# Variants of a minibinder against a DUF5105 domain-containing protein

Target, a DUF5105 domain-containing protein: MKKILVIMLFALSLQIFGQGYEVTKGKNVTLSAEQIEMENKKIEEKIKYYINRGFKEYLSTFSEAENAMKNQKNNKSEDIYLYKTFLEVYSQMFDLMAENTKIEVKSIKYLLNSKAIVKCEIKIPSFDKLDNLSEEEIQKSLVEKYNADKLKNMNEKEIAAEFLMYMIDSMKKEFKENPSYEITKKDITFEKKGNDWKSKEYEEMFK

Starting binder: SLLNLIRYLFYKVAKIIVRMIIKKGGASEAEKKFLKFLKKMIKVMDKFYKMFLNDDDYDEEIEKEKEELKELIEEAE

Folding the sequences together gives this model.
Amino acid sequence: MKKILVIMLFALSLQIFGQGYEVTKGKNVTLSAEQIEMENKKIEEKIKYYINRGFKEYLSTFSEAENAMKNQKNNKSEDIYLYKTFLEVYSQMFDLMAENTKIEVKSIKYLLNSKAIVKCEIKIPSFDKLDNLSEEEIQKSLVEKYNADKLKNMNEKEIAAEFLMYMIDSMKKEFKENPSYEITKKDITFEKKGNDWKSKEYEEMFK
Amino acid sequence: SLLNLIRYLFYKVAKIIVRMIIKKGGASEAEKKFLKFLKKMIKVMDKFYKMFLNDDDYDEEIEKEKEELKELIEEAE
Repeated sequence: MKKILVIMLFALSLQIFGQGYEVTKGKNVTLSAEQIEMENKKIEEKIKYYINRGFKEYLSTFSEAENAMKNQKNNKSEDIYLYKTFLEVYSQMFDLMAENTKIEVKSIKYLLNSKAIVKCEIKIPSFDKLDNLSEEEIQKSLVEKYNADKLKNMNEKEIAAEFLMYMIDSMKKEFKENPSYEITKKDITFEKKGNDWKSKEYEEMFK
Repeated sequence: SLLNLIRYLFYKVAKIIVRMIIKKGGASEAEKKFLKFLKKMIKVMDKFYKMFLNDDDYDEEIEKEKEELKELIEEAE
């Protein structure tokens, strides 16, 4: 139930921007303007479907790992604490990406009635301060959060867990205070089979 | 980008954890499950990379970190 709700929230939050984008068709395309509008929507829905498939596989992978850790009764074990922290932090990093990544359709070119190329721009959160983060800066920040005596009494696993928590807290703070994006381009080739548009690239990715 | 940062940090931190497992002489039952998760997550992150980036967005350092992690996982198993 919790997993299904999270998947639905990702699907609702992942919006395809770009209504009013450029649409062109080659000389062998016999689709009317009304038919093109219908096919555009089918392609947009298929893009949403592929992206949601990727998030669903991500969530199932973390859910399997969480279930494996849930059966550990001694939560004070250093091994279990580090592994749970790792799972939680990376789950939060992927949530941050899923909640803030934006996909914009820039154009659809119909080469045939049953073949189209979609050009997308993808805005992915960017972290300028963290891109050049050094071990020295990390250590300095940990000393500021914890005094030096506490840090030297921490074992390697405790330090690694604190580093992970520092990283996710820093990413959330930076994005909240100074949201920034990197824009990348993605081209998707669609072929229609029956009434369904399919991308060979994404179909191969999920088989 | 966040995608590259997630991948870079994942590989770096996972290598540290797997080296700890190797240093102590082998994986416990919980750690074997964690190693299985790491192997699966490497594949998932490769898929996420491909979902959002074209094939020509190669990062040599990230791929080096990924391959080193794979080698360490095999050693730990």

None of these binders was made or assayed; all structures and binding effects are computed predictions.

## Helix 2 and the N-terminus

The F48L variant is predicted to bind the target more avidly than the starting design. In binder helix 2, F48 lies against target G54, F55, Y58, F94 and M97, whereas leucine keeps only G54 and F94. Nearby, binder M41 moves from target Y58 to F94, and binder K50 reaches target M205. The smaller side chain may let the helix settle better despite touching less itself. F48L is carried forward as the incumbent, the best design so far.

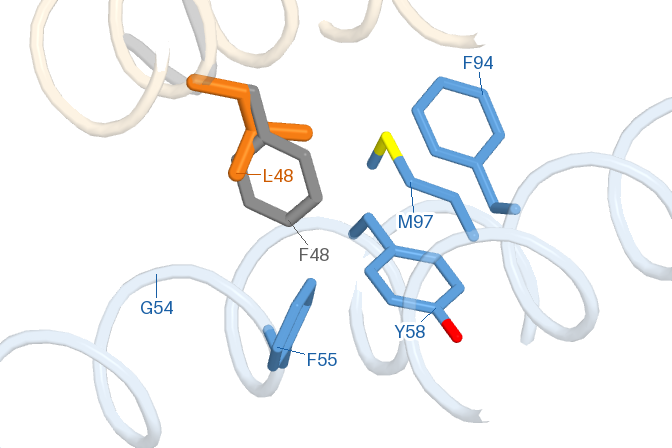
F48L, with the old side chain in gray, the new one in orange, and target G54, F55, Y58, F94 and M97 in blue. Only one of the repeated predictions is pictured each time, with dashes for its possible hydrogen bonds; a bond that most other predictions lack is treated as absent in the text.

Compared with the incumbent, the binder carrying S1R shows a large loss of predicted affinity. The N-terminal residue keeps its backbone hydrogen bond to target E182 but now leans on that glutamate instead of I124. Binder L2 loses both its contact with target L96 and its backbone hydrogen bond to P125, suggesting that the long arginine displaces the terminus.

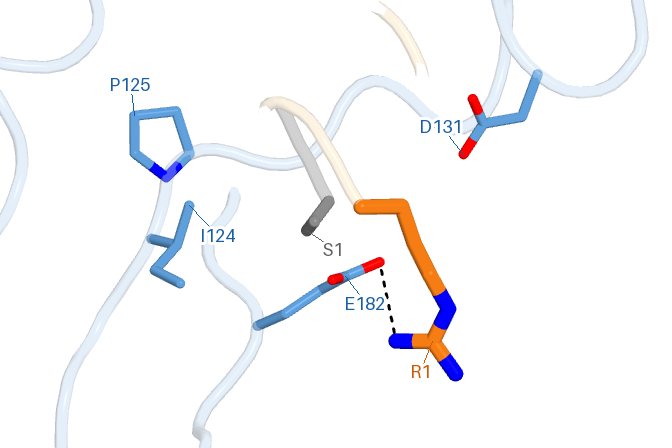
S1R beside target I124, P125, D131 and E182.

In the M41Y variant, modelled recognition of the target is far poorer than in the incumbent. This helix 2 methionine touches target T61, F62 and F94. Tyrosine retains F62 and hydrogen-bonds to Y58, but gives up T61 and F94. A rigid ring probably cannot follow this surface as a flexible methionine does.

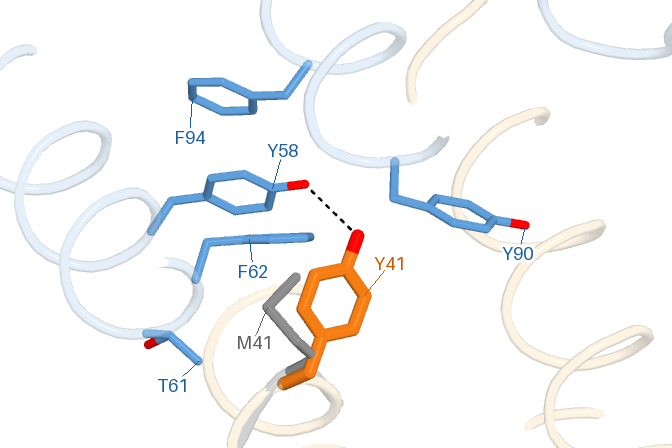
M41Y among target Y58, T61, F62, Y90 and F94.

## The end of helix 2 and the adjoining loop

The F52R variant is expected to bind far less avidly than the incumbent. Binder F52 ends helix 2 among target I51, F55, T101 and I122. The arginine variant cannot be placed reliably on the target, so its contacts are unknown. Burying a charge in this largely nonpolar pocket is a plausible cause.

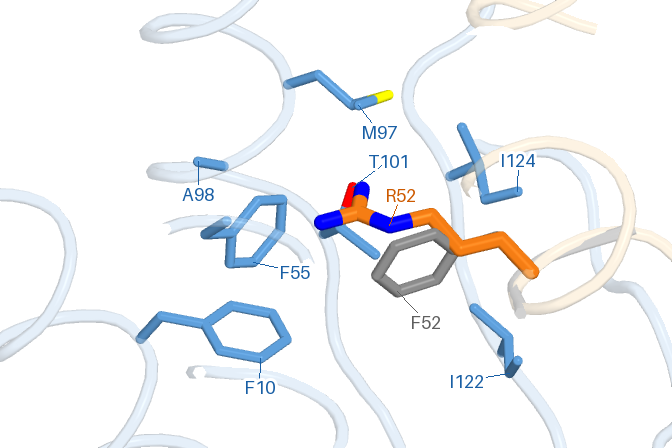
F52R laid onto the incumbent's pose, with target residues including F55, T101, I122 and I124.

Relative to the incumbent, the binder carrying L53G loses predicted affinity. The backbone hydrogen bond from this loop position to target K186 survives, but the contact with I124 disappears, as does the hydrogen bond from binder N54 to the backbone of target K185. Glycine offers no side chain and may loosen the loop.

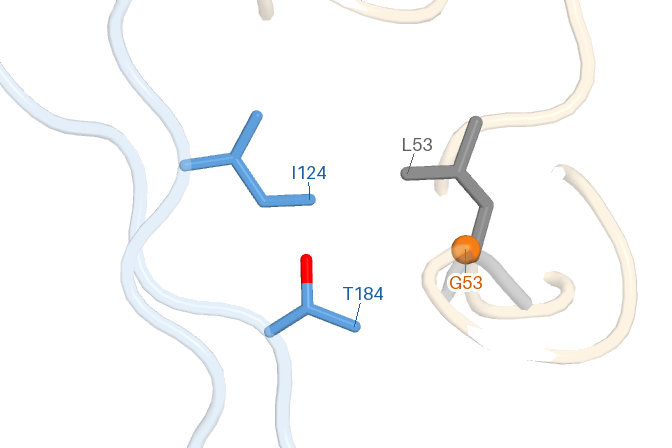
L53G near target I124 and T184.

## The middle of helix 1

In the V13L variant, computed recognition of the target is about equal to the incumbent's. Valine touches target F86, F163 and L164, while leucine keeps only F163, and binder L9 stops packing against target Y90 and F163. The contacts do not explain why these losses cost so little. The incumbent stays.

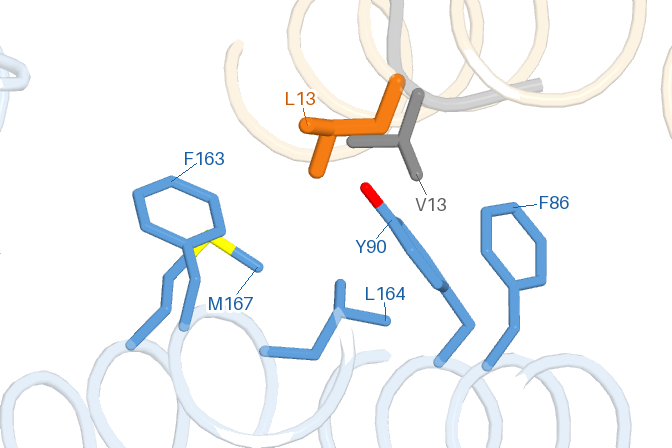
V13L with target F86, Y90, F163, L164 and M167.

The A14V variant is predicted to bind much less avidly than the incumbent. Both side chains touch target F86, but with valine present, binder V13 and I17 lose their hold on that ring. The bulkier, branched residue probably props helix 1 away where alanine allows a close approach.

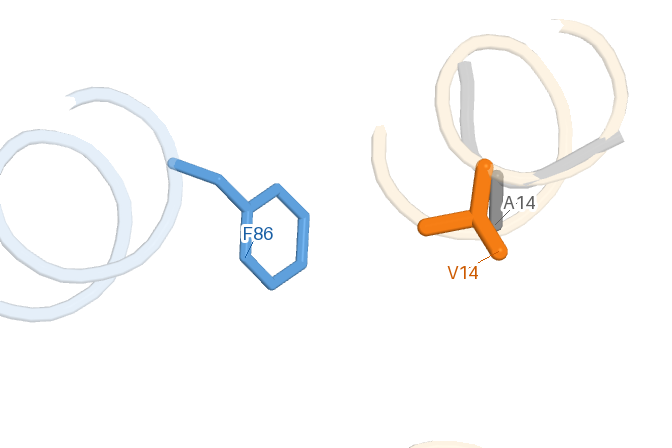
A14V against target F86.

## The loop beside the target's strands

Against the incumbent, the binder carrying L53R shows essentially no change in predicted affinity. Arginine trades the contact with target I124 for one with T184 and a salt bridge to E182, keeping the backbone bond to K186. Binder N54 and D57 meanwhile lose their contacts with target T184. Together with L53G, this suggests that the position benefits from a substantial side chain, whether nonpolar or positively charged. Leucine is retained.

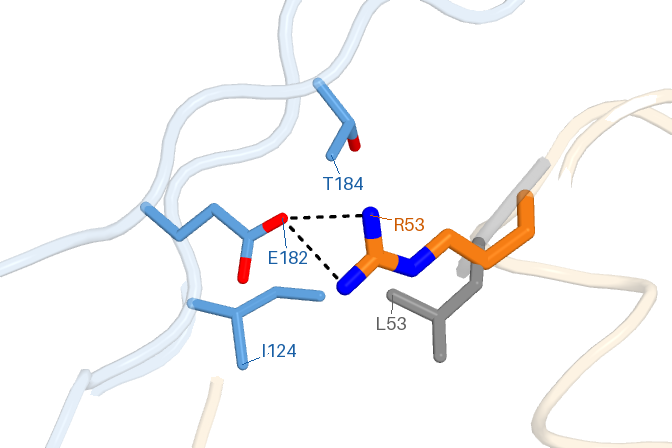
L53R beside target I124, E182 and T184.

## The contact faces of both helices

In the F37M variant, predicted recognition is far poorer than in the incumbent. From helix 2, the phenylalanine spans target T61, F62, A65, F86 and L87; methionine reaches only A65 and L87. Hydrophobicity alone seems insufficient here, where a broad ring can bridge the target's helices.

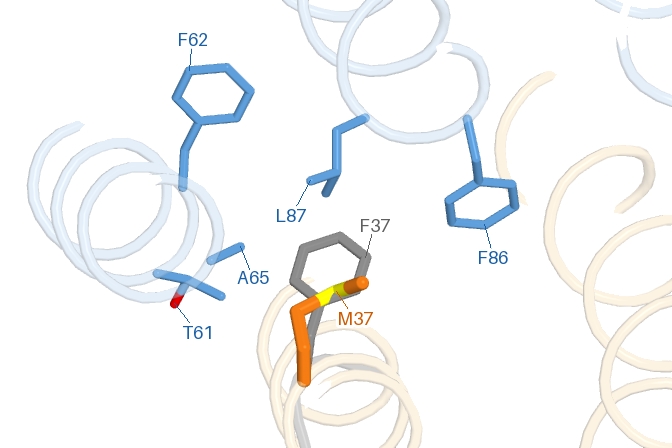
F37M among target T61, F62, A65, F86 and L87.

The L9I variant is expected to bind less avidly than the incumbent. In helix 1, leucine rests on target Y90 and F163, and its backbone hydrogen-bonds to Y90. Isoleucine exchanges all of these for contacts with M93 and M167. Branching closer to the backbone probably spoils the fit around the tyrosine.

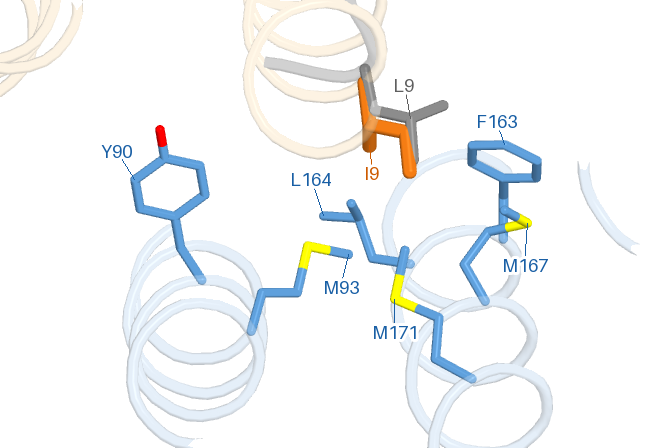
L9I with target residues including Y90, M93, F163 and M167.

The binder carrying V44E shows a loss of computed affinity compared with the incumbent. This helix 2 valine lies against target E57 and Y58. Glutamate keeps Y58 but places its negative charge near E57, and binder K47 no longer packs against that residue. Charge repulsion is the likely penalty.

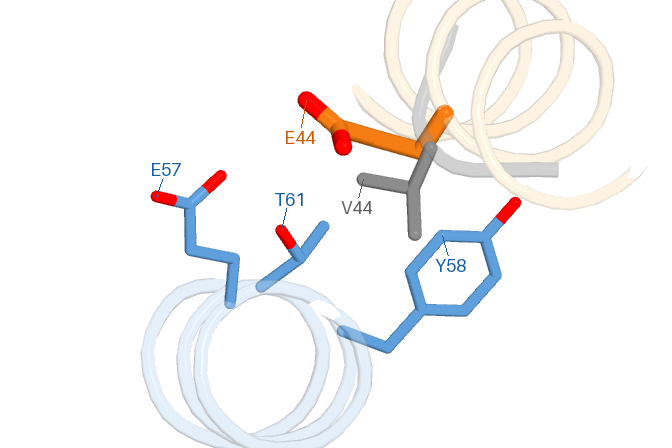
V44E facing target E57, Y58 and T61.

## Helix 2 and the loop beyond it

In the D57Y variant, modelled recognition is poorer than in the incumbent. The loop aspartate hydrogen-bonds to target T184 while sitting near the like-charged E182. Tyrosine removes that charge but finds no lasting contact with the target, and binder L53 shifts from target I124 to T184. The hydrogen bond may be worth more than the repulsion costs, although L53R loses it too, perhaps compensated by its salt bridge.

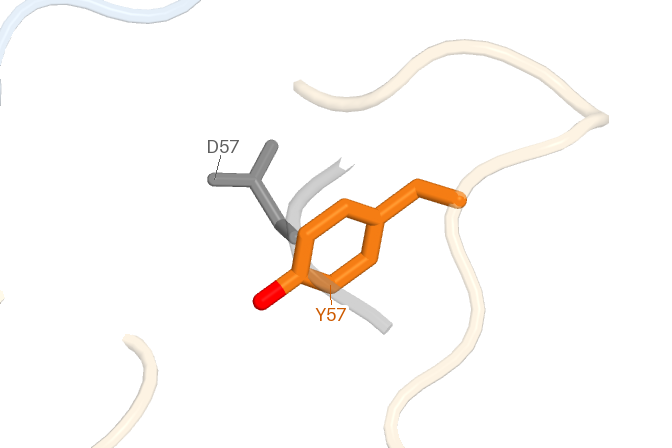
D57Y with the old binder laid onto the new pose, and no target residue close enough to draw.

The V44I variant is predicted to bind less avidly than the incumbent. Isoleucine keeps target E57 and Y58 and adds T61, but farther along, binder M51 loses target F206 and binder L53 loses target I124. V44E also breaks the latter contact, so anything larger than valine may disturb the end of helix 2 and its loop.

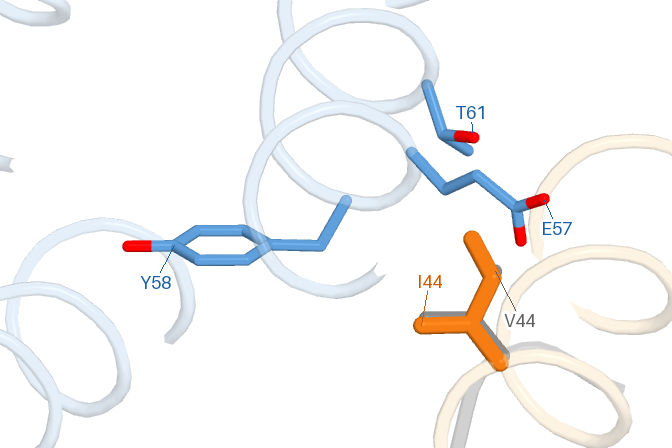
V44I facing target E57, Y58 and T61.

Compared with the incumbent, the binder carrying F37Y shows a large drop in predicted affinity. The ring leaves target T61, F62, F86 and L87 and lies against E64, A65 and A68. The nonpolar pocket apparently cannot accommodate the hydroxyl. Read alongside F37M, this points to a need for both the shape and the nonpolar character of phenylalanine.

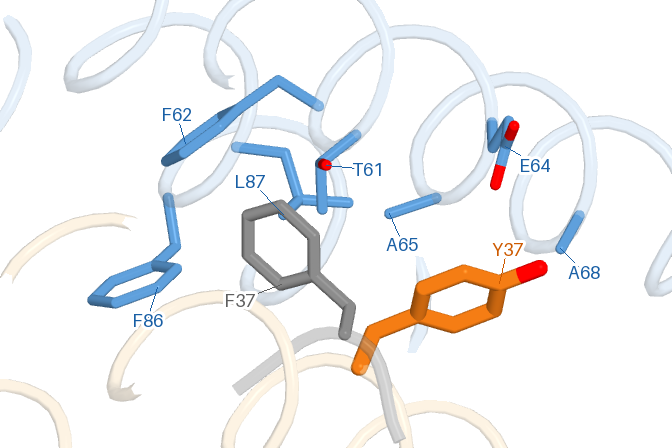
F37Y with target T61, F62, E64, A65, A68, F86 and L87.

## Along helix 1

In the I17L variant, predicted recognition roughly matches the incumbent's. Isoleucine touches target L82, Y83 and F86, while leucine touches only F86, and binder A14 loses that ring. The thinner packing does not account for the unchanged outcome. Isoleucine stays.

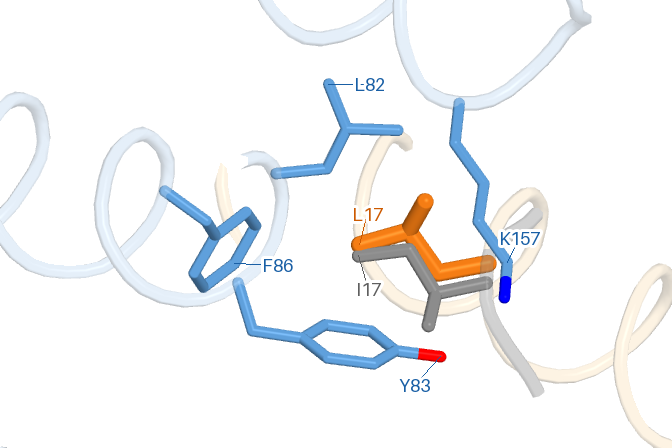
I17L near target L82, Y83, F86 and K157.

The I16K variant is expected to bind far more avidly than the incumbent. This helix 1 isoleucine has no persistent partner on the target, whereas lysine forms a salt bridge with target E135. Binder E31 also pairs with target K157 and no longer sits near the like-charged target D79. Better charge matching at the edge of the interface probably underlies the gain. F48L/I16K becomes the incumbent.

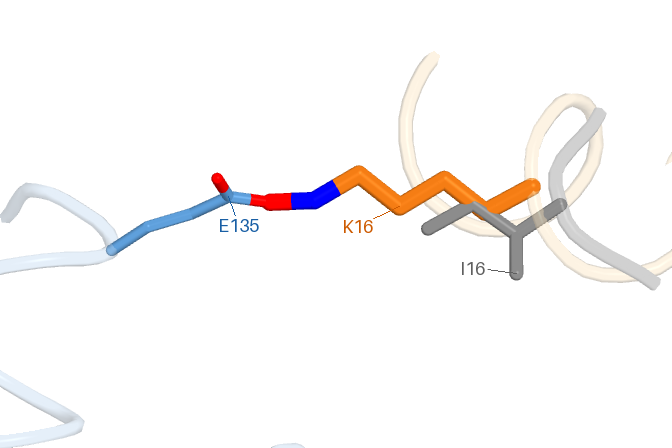
I16K beside target E135.

The binder carrying V13N shows a gain in predicted affinity over this incumbent. Valine here touches target F86 and L164; asparagine keeps L164, releases F86 and hydrogen-bonds to Y90. Since the larger leucine brings no benefit in V13L, the advantage plausibly comes from giving the tyrosine hydroxyl a compact polar partner. The mutation is kept.

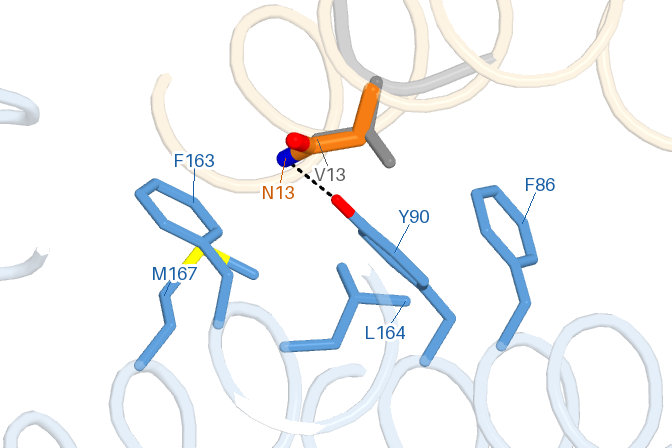
V13N with target F86, Y90, F163, L164 and M167.

## The whole interface

The best design overall is F48L/I16K/V13N. It is predicted to bind far better than the starting design, and its interface is modelled with confidence.

Final binder: SLLNLIRYLFYKNAKKIVRMIIKKGGASEAEKKFLKFLKKMIKVMDKLYKMFLNDDDYDEEIEKEKEELKELIEEAE

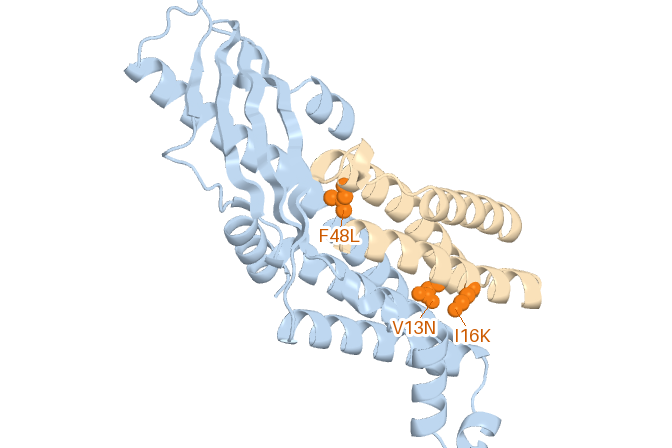
The final complex, with the target in pale blue, the binder in pale orange, and the side chains changed by F48L/I16K/V13N as orange spheres.

The predictions favor a closely fitted nonpolar core. On binder helix 2, that means phenylalanine at 37 between target F62 and F86, flexible methionine at 41, valine at 44, leucine over phenylalanine at 48, and phenylalanine at 52 against target F55 and I122. On helix 1, they favor leucine at 9 against target Y90 and alanine at 14 against target F86, while position 17 accepts isoleucine or leucine.

Polar binder residues are favored where they meet a specific partner: asparagine at 13 with target Y90 and lysine at 16 with target E135. Beside the target's strands, the models prefer serine to arginine at binder position 1, leucine or arginine to glycine at 53, and aspartate to tyrosine at 57. They disfavor added bulk at binder positions 14, 41 and 44, a hydroxyl or the loss of the ring at 37, a positive charge at 52, and an acidic side chain facing target E57.